Researcher: The target is an SMI1/KNR4 family protein from Bacillales: MSWSNYERALILLEQNKEECDFVGERSELLIDKAEKELGIKFSKMYRHFLNSFGAGNFGSQEIYGVLQDDFENSSVPDAIWYTLTERKETGLPDKFLII

The starting antibody Fv, numbered sequentially along each chain, is: VH: EVQLVESGGGLVQPGGSLRLSCAASGFTFSKYAMNWVRQAPGKGLEWVGEIETKAFDSTTHYAESVKGRFTISRDDSKNSLYLQMNSLKTEDTAVYYCAREFNVSDILNGTLGNDGPWGQGTTVTVSS VL: DIVMTQTPLSLSVTPGQPASISCKSSQSVILLGVLTVLNWVLQKPGQSPQRLIYEGSNRFSGVPDRFSGSGSGTDFTLKISRVEAEDVGVYYCMQDLDLQTFGQGTKLEIK

Backbone model:
């Protein structure tokens, strides 16, 4: 939530690289496309995460992000796909993002 | 010594407005995210909202109970944090504290003290 | 919002005896799978709150080592190995993962 918590978490991830399995960097263009697809502006913190790590796992913990630009045919842990799916299936209001 | 001093509390009618201030000293105010926390008479602590540092665009977040009515701002040149409260309700009656968040530098340097960084509080009473 | 539930809400302890306070969150308070964003705060009678524990188990500087925090994900415990008169007050757990929320508080008294 706060930037101090995020910075602390990044230090811990670096110290435990063996447990990390992230898809890696996402371009600013892809992140902008994800924002437009959802109609939601991402926080600077979430944009930093997407740009640096994309999406993936730490140990067994899934951390949702952006996998690819074909959002409708994506899967866990793609936050865009999951949010769009929840909008269709449960009527999740358009202002919410599932991560 | 880290010090936070709240002011601006008082008695106000429902629907009224009030602006609280928090004067900070003894630390580099601009490096810290800041919070407002309140405590209704005889009740527990309730988070009101936060404001990030300028490096993170001074982004604000609010508890649902105050969103749309309260606005947090900061002036780093004056080492001051503010809470503008509009459309006040009787349930907003509380002691209001400002609080400093700790940051990564404090953890790494082993300088996270347990005293401070909460102010003494300022009392807001919303009553007819 | 993440709901924090404390038990017990009140605790009366003979000096020198241990005390234990439970805090349960409605969902995990781990950021990025690595950082537990769970704090313990004490408010002594007539005073402003003060910090005790961060990241679930780390003591702030100046906090006596008789205080210890433990737990994982959603279940957290604050323990005081030997309660002293100065430990009287209300103990709150607080998560800072998503829009800070406090538990209801646990009032600690001396028998």
């Amino acid at each position: 939530m706060s930037w101090s918590n995020y910075e602390r978490a990044l230090i811990l991830l670096e110290q435990n690289k063996e447990e990390c399995d992230f898809v890696g960097e996402r371009s600013e263009l892809l992140i902008d496309k994800a924002e437009k697809e959802l109609g939601i502006k991402f926080s600077k913190m979430y944009r930093h995460f997407l740009n640096s790590f994309g999406a993936g796992n730490f140990g067994s913990q899934e951390i949702y992000g952006v996998l690819q630009d074909d959002f409708e045919n994506s899967s866990v842990p793609d936050a865009i796909w999951y949010t769009l799916t929840e909008r269709k299936e449960t009527g999740l209001p358009d202002k919410f993002l599932i991560i | 010594e880290v010090q936070l001093v709240e002011s601006g509390g008082g008695l106000v009618q429902p629907g009224g407005s009030l602006r609280l201030s928090c004067a900070a000293s003894g630390f580099t105010f601009s490096k810290y995210a800041m919070n407002w926390v309140r405590q209704a008479p005889g009740k527990g602590l309730e988070w009101v909202g936060e404001i990030e540092t300028k490096a993170f665009d001074s982004t604000t977040h609010y508890a649902e109970s105050v969103k749309g009515r309260f606005t947090i701002s900061r002036d780093d040149s004056k080492n001051s944090l503010y809470l503008q409260m509009n459309s006040l309700k009787t349930e907003d009656t509380a002691v209001y504290y400002c609080a400093r968040e700790f940051n990564v530098s404090d953890i790494l340097n082993g300088t996270l003290g347990n005293d401070g960084p909460w102010g003494q509080g300022t009392t807001v009473t919303v009553s007819s | 919002d993440i709901v924090m539930t404390q038990t017990p809400l009140s605790l009366s302890v003979t000096p020198g005896q241990p005390a234990s306070i439970s805090c349960k969150s409605s969902q995990s308070v781990i950021l990025l799978g690595v950082l537990t964003v769970l704090n313990w705060v004490l408010q002594k009678p007539g005073q402003s709150p003060q910090r005790l524990i961060y990241e679930g188990s780390n003591r702030f500087s100046g906090v006596p080592d008789r205080f210890s925090g433990s737990g994982s994900g959603t279940d957290f415990t604050l323990k005081i190995s030997r309660v002293e008169a100065e430990d009287v007050g209300v103990y709150y757990c607080m998560q800072d993962l998503d829009l800070q929320t406090f538990g209801q508080g646990t009032k600690l008294e001396i028998k």

Modeller: All structures here are computed, and the binding outcomes are predictions drawn from them, not measurements.

Researcher: The first trial combines VH L108V with VL V34I. What happens?

Modeller: It ranks about level with the start, which remains the working design. In CDR-L1, VL V34 sits against target A9, L12, L13 and F58. Isoleucine keeps that hydrophobic patch and also reaches target N16, with no evident net benefit. In CDR-H3, shortening VH L108 removes only a glancing contact with target I11.

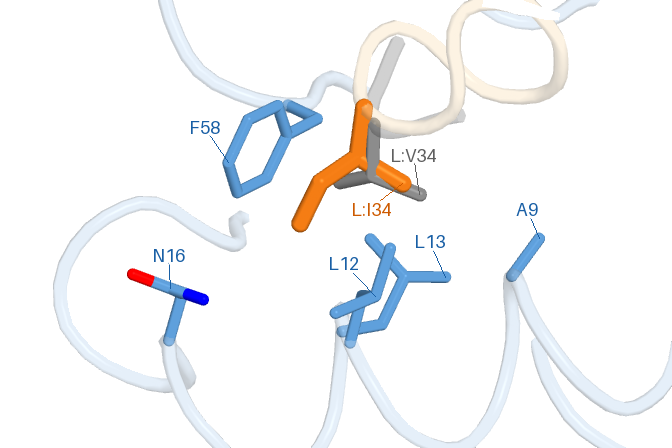
VL V34I, with the old side chain in gray, the new one in orange, and target A9, L12, L13, N16 and F58 in blue. Throughout, dashed lines are the polar contacts of just the one model drawn; the text counts only contacts that most of the models share.

Researcher: What about VH N103S with VL L99N?

Modeller: Predicted binding is essentially unchanged, so neither is kept. VH 103 grazes target S4 as either asparagine or serine, while VL 99, in CDR-L3, gives up a faint contact with target M1. VH V104 now also rests on target S4. Both substituted side chains seem peripheral.

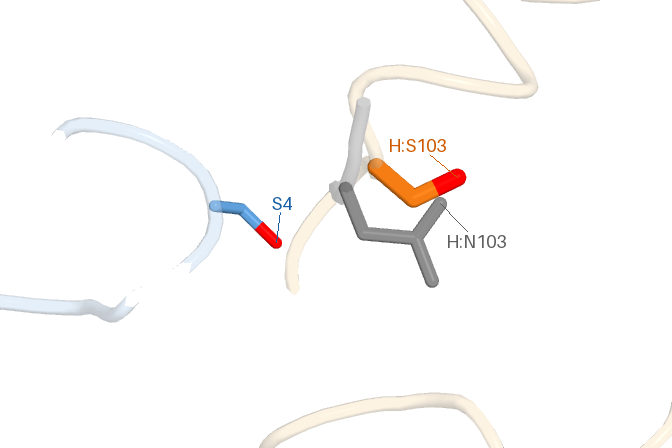
VH N103S beside target S4.

Researcher: How does VL L31K with VL E55F fare?

Modeller: It is far inferior by the score. VL L31 lies against target N5 and A9, and VL E55, in CDR-L2, forms a salt bridge with target R8. The variant cannot be placed reliably, so its contacts are unknown. Phenylalanine cannot make that bridge, and lysine brings charge to a packing position, so either could be responsible.

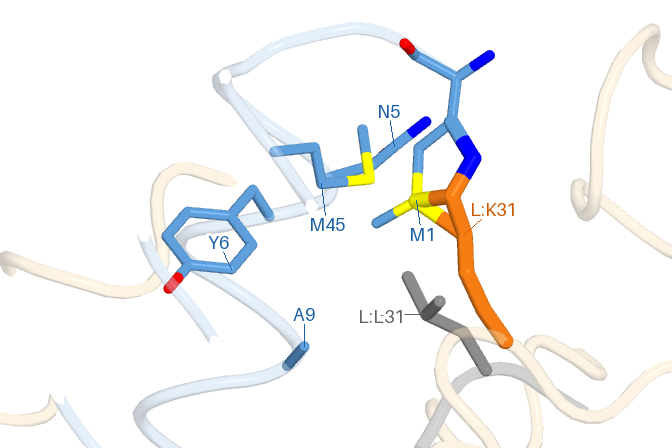
VL L31K with target M1, N5, Y6, A9 and M45.

Researcher: And VH E52V together with VL L31D?

Modeller: This pair ranks far lower, again without a dependable pose. VH E52, in CDR-H2, hydrogen bonds to the backbone of target W3, which a valine side chain cannot do. Aspartate at VL 31 would put a charge beside the methyl group of target A9. Both charges have now accompanied a steep drop there, though neither comes alone.

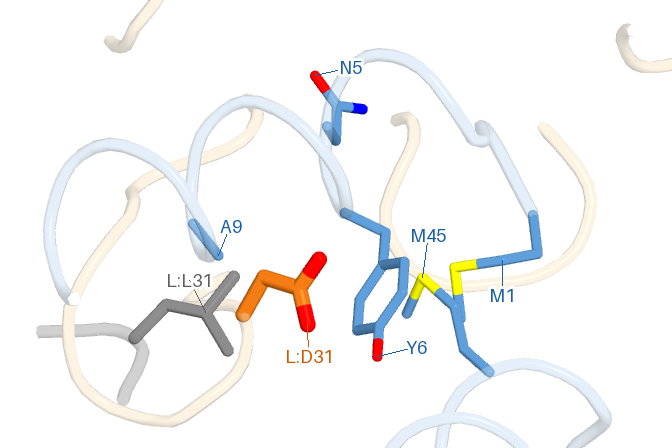
VL L31D with target M1, N5, Y6, A9 and M45.

Researcher: What comes of VH V104T and VL D98Y?

Modeller: The modelled interface holds steady, and the working design stays. VH V104 rests against target E7 and R8, whereas the similarly shaped but polar threonine hydrogen bonds to the backbone of target S4, perhaps an even trade. VH E52 gains contact with target S2. VL 98, in CDR-L3, makes no lasting contact as either residue.

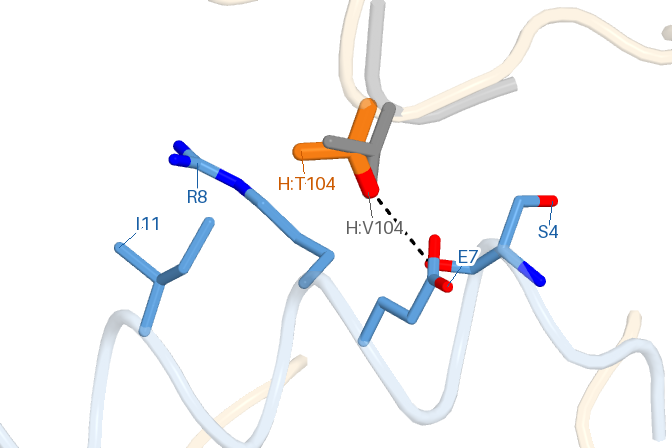
VH V104T among target S4, E7, R8 and I11.

Researcher: What if two CDR-L1 neighbours change, VL L32V and VL G33R?

Modeller: That is predicted to diminish binding. VL L32 nestles among target Y6, A9, F49 and I63, and the shorter valine only skims this hydrophobic patch. Arginine goes beyond the glycine's faint contacts, lying along target Q61 and I63 and bonding to the backbone of target E62. Those gains apparently fail to offset the looser packing and the loss of VH E52's bond to target W3.

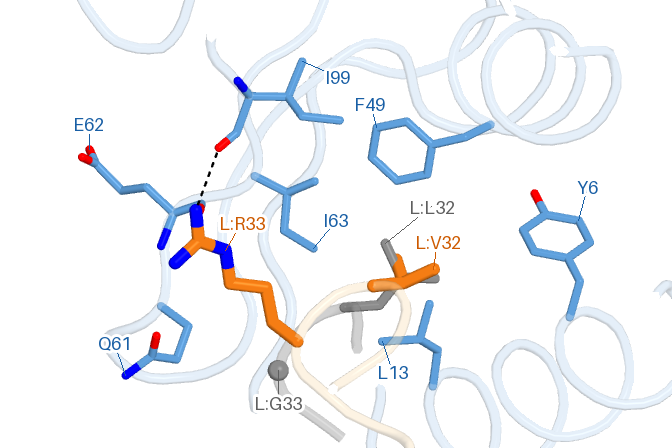
VL L32V and G33R with target Y6, L13, F49, Q61, E62 and I63.

Researcher: How do VH I107R and VL V37A compare with the working design?

Modeller: They rank about the same and are not carried forward. Arginine at VH 107 leans on target R8 as isoleucine does, although it brings like charges together. VL 37 only brushes target N5, before and after. A new backbone hydrogen bond from VH F102 to target S4 may balance any repulsion.

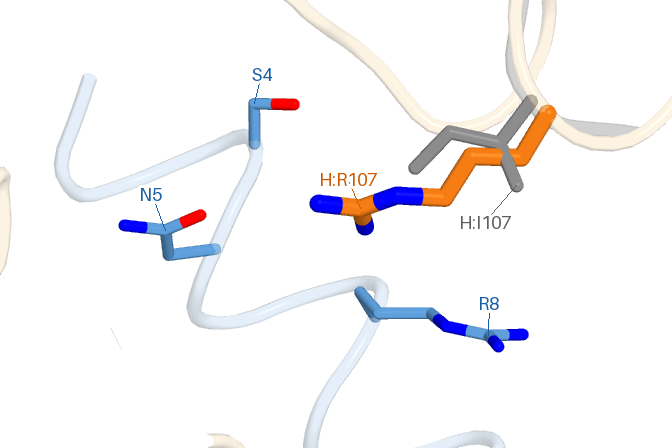
VH I107R near target S4, N5 and R8.

Researcher: What is the result of VH E52R with VL L35F?

Modeller: The modelled interface deteriorates severely, leaving no trustworthy arrangement to inspect. Arginine reverses the charge of the VH residue that bonds to target W3. VL L35, in CDR-L1, fits against target N5, R8, A9 and L12 along one face of a helix, where a rigid ring might be too bulky. The effects cannot be separated.

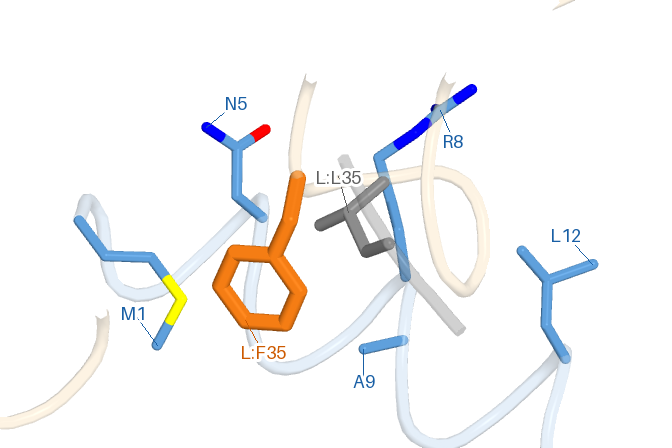
VL L35F with target M1, N5, R8, A9 and L12.

Researcher: And VH D57E plus VH F102L?

Modeller: The ranking hardly moves, so neither is adopted. Glutamate at VH 57, in CDR-H2, preserves aspartate's salt bridge with target K44, suggesting that either length of acid serves. VH 102 goes from a light touch on target S4 to a hydrogen bond through its own backbone, and VH V104 also meets that serine.

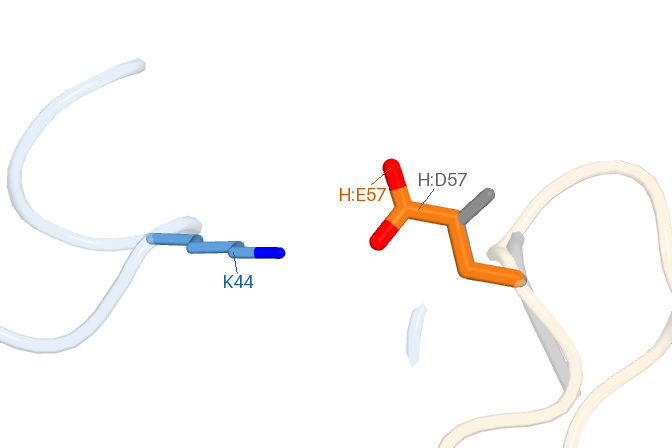
VH D57E and target K44, with the old binder laid onto the new pose.

Researcher: What does VL V37L with VL D98M do?

Modeller: It is predicted to boost binding and becomes the working design. At VL 37, in CDR-L1, the longer leucine settles against target N5, which valine scarcely reaches. VL 98 still has no stable contact, so leucine is the likelier contributor, though it is not isolated. Elsewhere, VH E52 gains target S2, while VH V104, VH I107 and VL L31 lose their packing with target E7, R8 and N5, respectively.

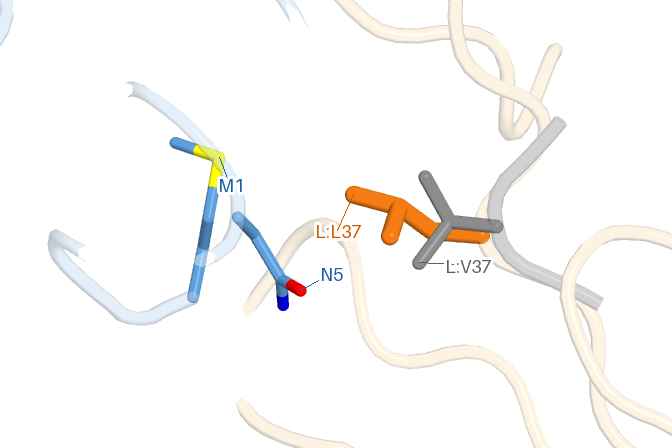
VL V37L beside target M1 and N5.

Researcher: From that design, what about VH E52T and VL L32M?

Modeller: The variant ranks far lower. Threonine at VH 52 loses both the contact with target S2 and the bond to the target W3 backbone, probably because it is too short. Methionine at VL 32 retains target Y6, L13 and F49 but loses I63. Another large drop involving VH E52 points toward that glutamate, although methionine may contribute.

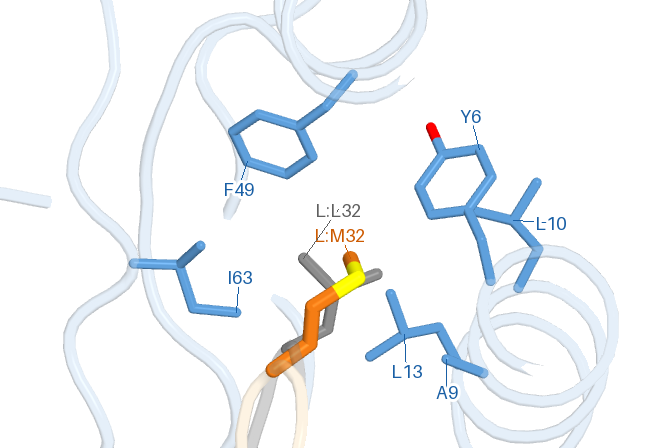
VL L32M among target Y6, A9, L10, L13, F49 and I63.

Researcher: How does VH V104I with VL L31V turn out?

Modeller: It is markedly inferior by the score. In the working design, VH V104 meets target R8, and VL L31 meets target M1 and A9. The variant's placement is too uncertain for contacts to explain the drop. Both substitutions stay hydrophobic, so shape or reach presumably matters at one or both sites.

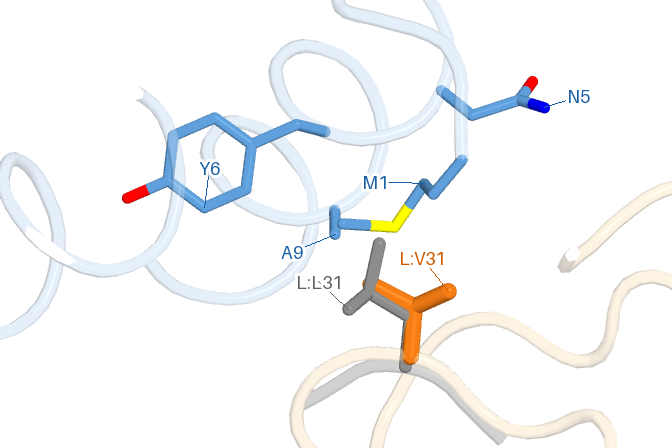
VL L31V with target M1, N5, Y6 and A9.

Researcher: What about VH E101P and VH V104L, both in CDR-H3?

Modeller: They are predicted to diminish binding greatly. Proline removes VH E101's hydrogen bond to target S2, and its constrained backbone may reshape the loop. Leucine at VH 104 leaves target R8 for I11 and bonds to the target S4 backbone. Either the lost bond or the altered seating could account for the result.

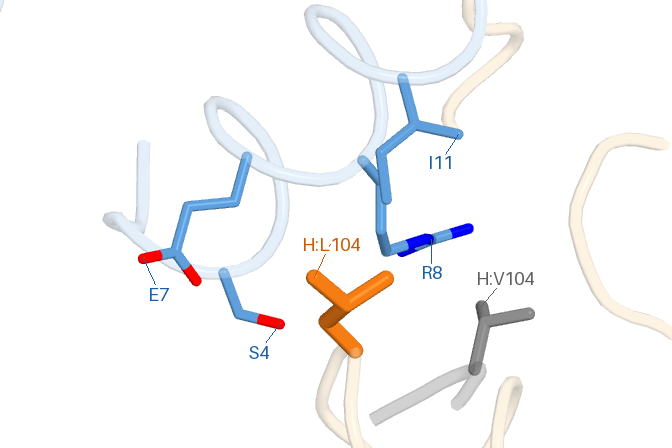
VH V104L with target S4, E7, R8 and I11, the old binder laid onto the new pose.

Researcher: And VH E52R paired with VL L35I?

Modeller: That ranks far lower, and no credible pose emerges. Arginine cannot accept a backbone hydrogen bond through its side chain, as VH E52 probably does from target W3. Isoleucine branches closer to the backbone than VL L35 and might fit the target helix less well, but both explanations are inferences.

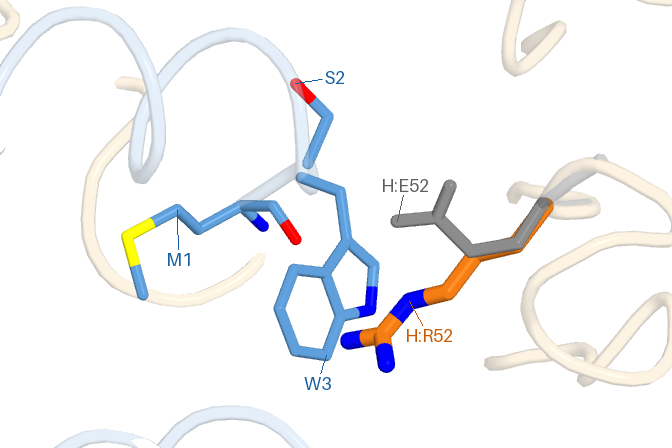
VH E52R with target M1, S2 and W3, the variant laid onto the earlier design's pose.

Researcher: What follows from VH D57Q with VL L35S?

Modeller: The modelled interface deteriorates. Neutral glutamine turns the salt bridge with target K44 into a hydrogen bond. Small, polar serine keeps target A9 but gives up leucine's contacts with N5, R8 and L12. VH E101 also loses its bond to target S2. Reduced charge pairing and reduced coverage of the helix may both count.

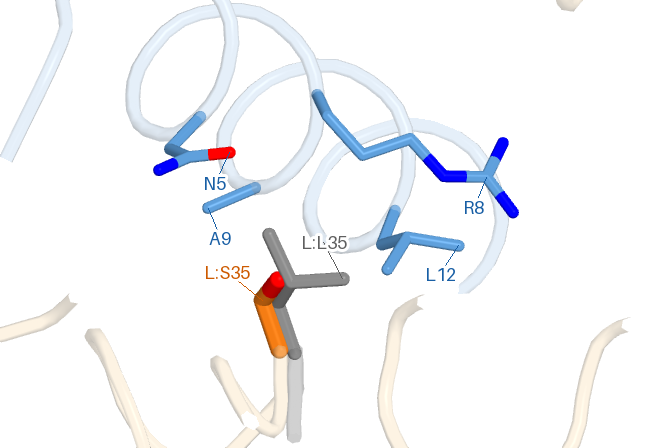
VL L35S beside target N5, R8, A9 and L12.

Researcher: How do VH F56H and VL L32F fare?

Modeller: The pair is superior by the score, and both enter the working design. Histidine, in CDR-H2, keeps a ring against target W3 and adds a hydrogen bond to target E7. Phenylalanine at VL 32 covers target A9 as well as Y6, L13, F49 and I63, plausibly filling the patch better. VH E52 shifts its packing from target S2 to W3, VH I107 regains target R8, and the VL D96 backbone bonds to target N5. Neither substitution can take sole credit.

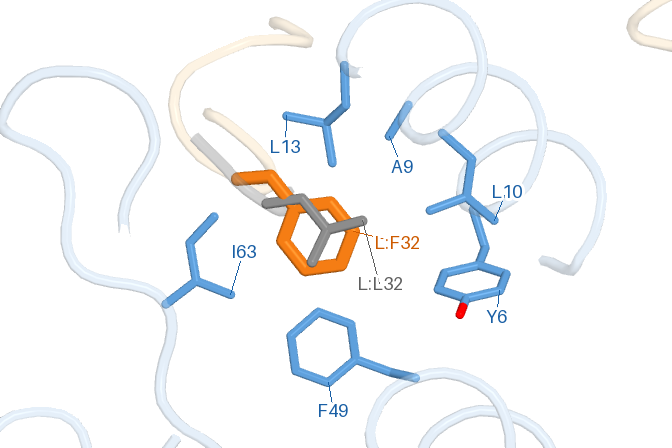
VL L32F among target Y6, A9, L10, L13, F49 and I63.

Researcher: What happens with VL F32Y and VL M98D?

Modeller: The modelled interface improves, making this the working design. Tyrosine touches the same target residues as phenylalanine, and the restored aspartate at VL 98, like methionine, has no persistent partner. The VH F102 backbone gains a bond to target S4, while VH H56 loses its bond to target E7. These contacts do not clearly explain the gain.

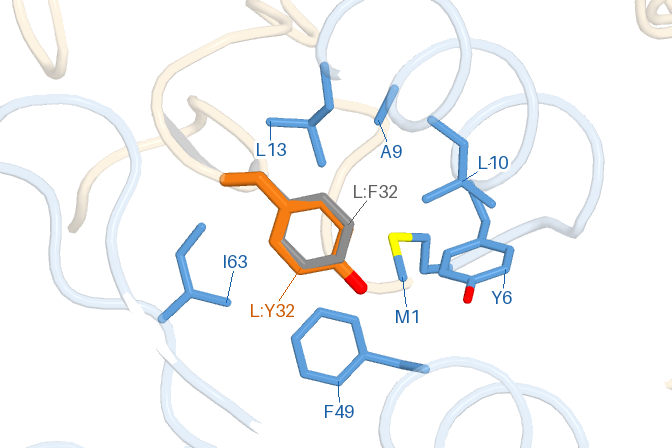
VL F32Y with target Y6, A9, L13, F49 and I63.

Researcher: And VL Y32F with VL L37V?

Modeller: It ranks lower, so the working design stands. The ring at VL 32 keeps the same neighbours, but valine at VL 37 withdraws to a marginal contact with target N5. That fits a benefit from leucine's reach, although losing the tyrosine hydroxyl may matter too.

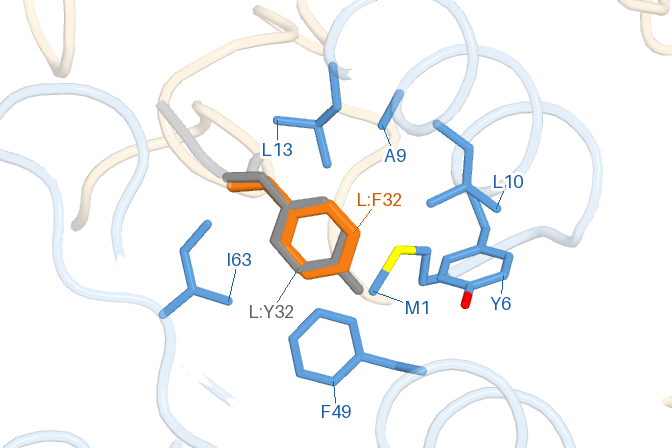
VL Y32F with target Y6, A9, L13, F49 and I63.

Researcher: Which design is best overall?

Modeller: The one carrying VH F56H, VL L32Y and VL V37L ranks far higher than the start and has a confidently predicted interface: VH: EVQLVESGGGLVQPGGSLRLSCAASGFTFSKYAMNWVRQAPGKGLEWVGEIETKAHDSTTHYAESVKGRFTISRDDSKNSLYLQMNSLKTEDTAVYYCAREFNVSDILNGTLGNDGPWGQGTTVTVSS VL: DIVMTQTPLSLSVTPGQPASISCKSSQSVILYGVLTLLNWVLQKPGQSPQRLIYEGSNRFSGVPDRFSGSGSGTDFTLKISRVEAEDVGVYYCMQDLDLQTFGQGTKLEIK

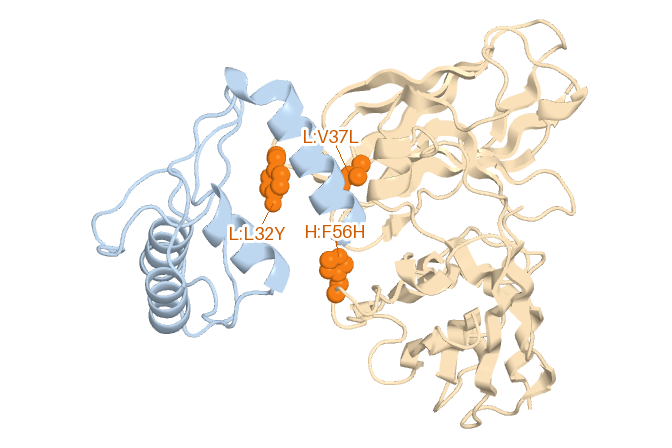
The whole final complex, with the target pale blue, the binder pale orange and side chains that differ from the start as orange spheres.

Researcher: What does this target want from a binder?

Modeller: The predictions favor hydrophobic CDR-L1 coverage of the target's first helix and the adjoining F49, F58 and I63. That means an aromatic residue at VL 32, tyrosine in the best design, leucines at VL 31, 35 and 37, and valine or isoleucine at VL 34.

Around that patch, the favored design keeps polar anchors: VH E52 to the target W3 backbone, an acid at VH 57 to target K44, VL E55 to target R8, and VL D96 to target N5. A ring at VH 56 meets target W3, while VH F102, V104 and I107 line the helix and tolerate some variation.

Because substitutions come in pairs, individual liabilities are inferred. Still, the predictions favor leaving VH E52 and VL L31, L35 and E55 alone, and avoiding a shorter side chain at VL 32, a neutral one at VH 57 or proline at VH 101.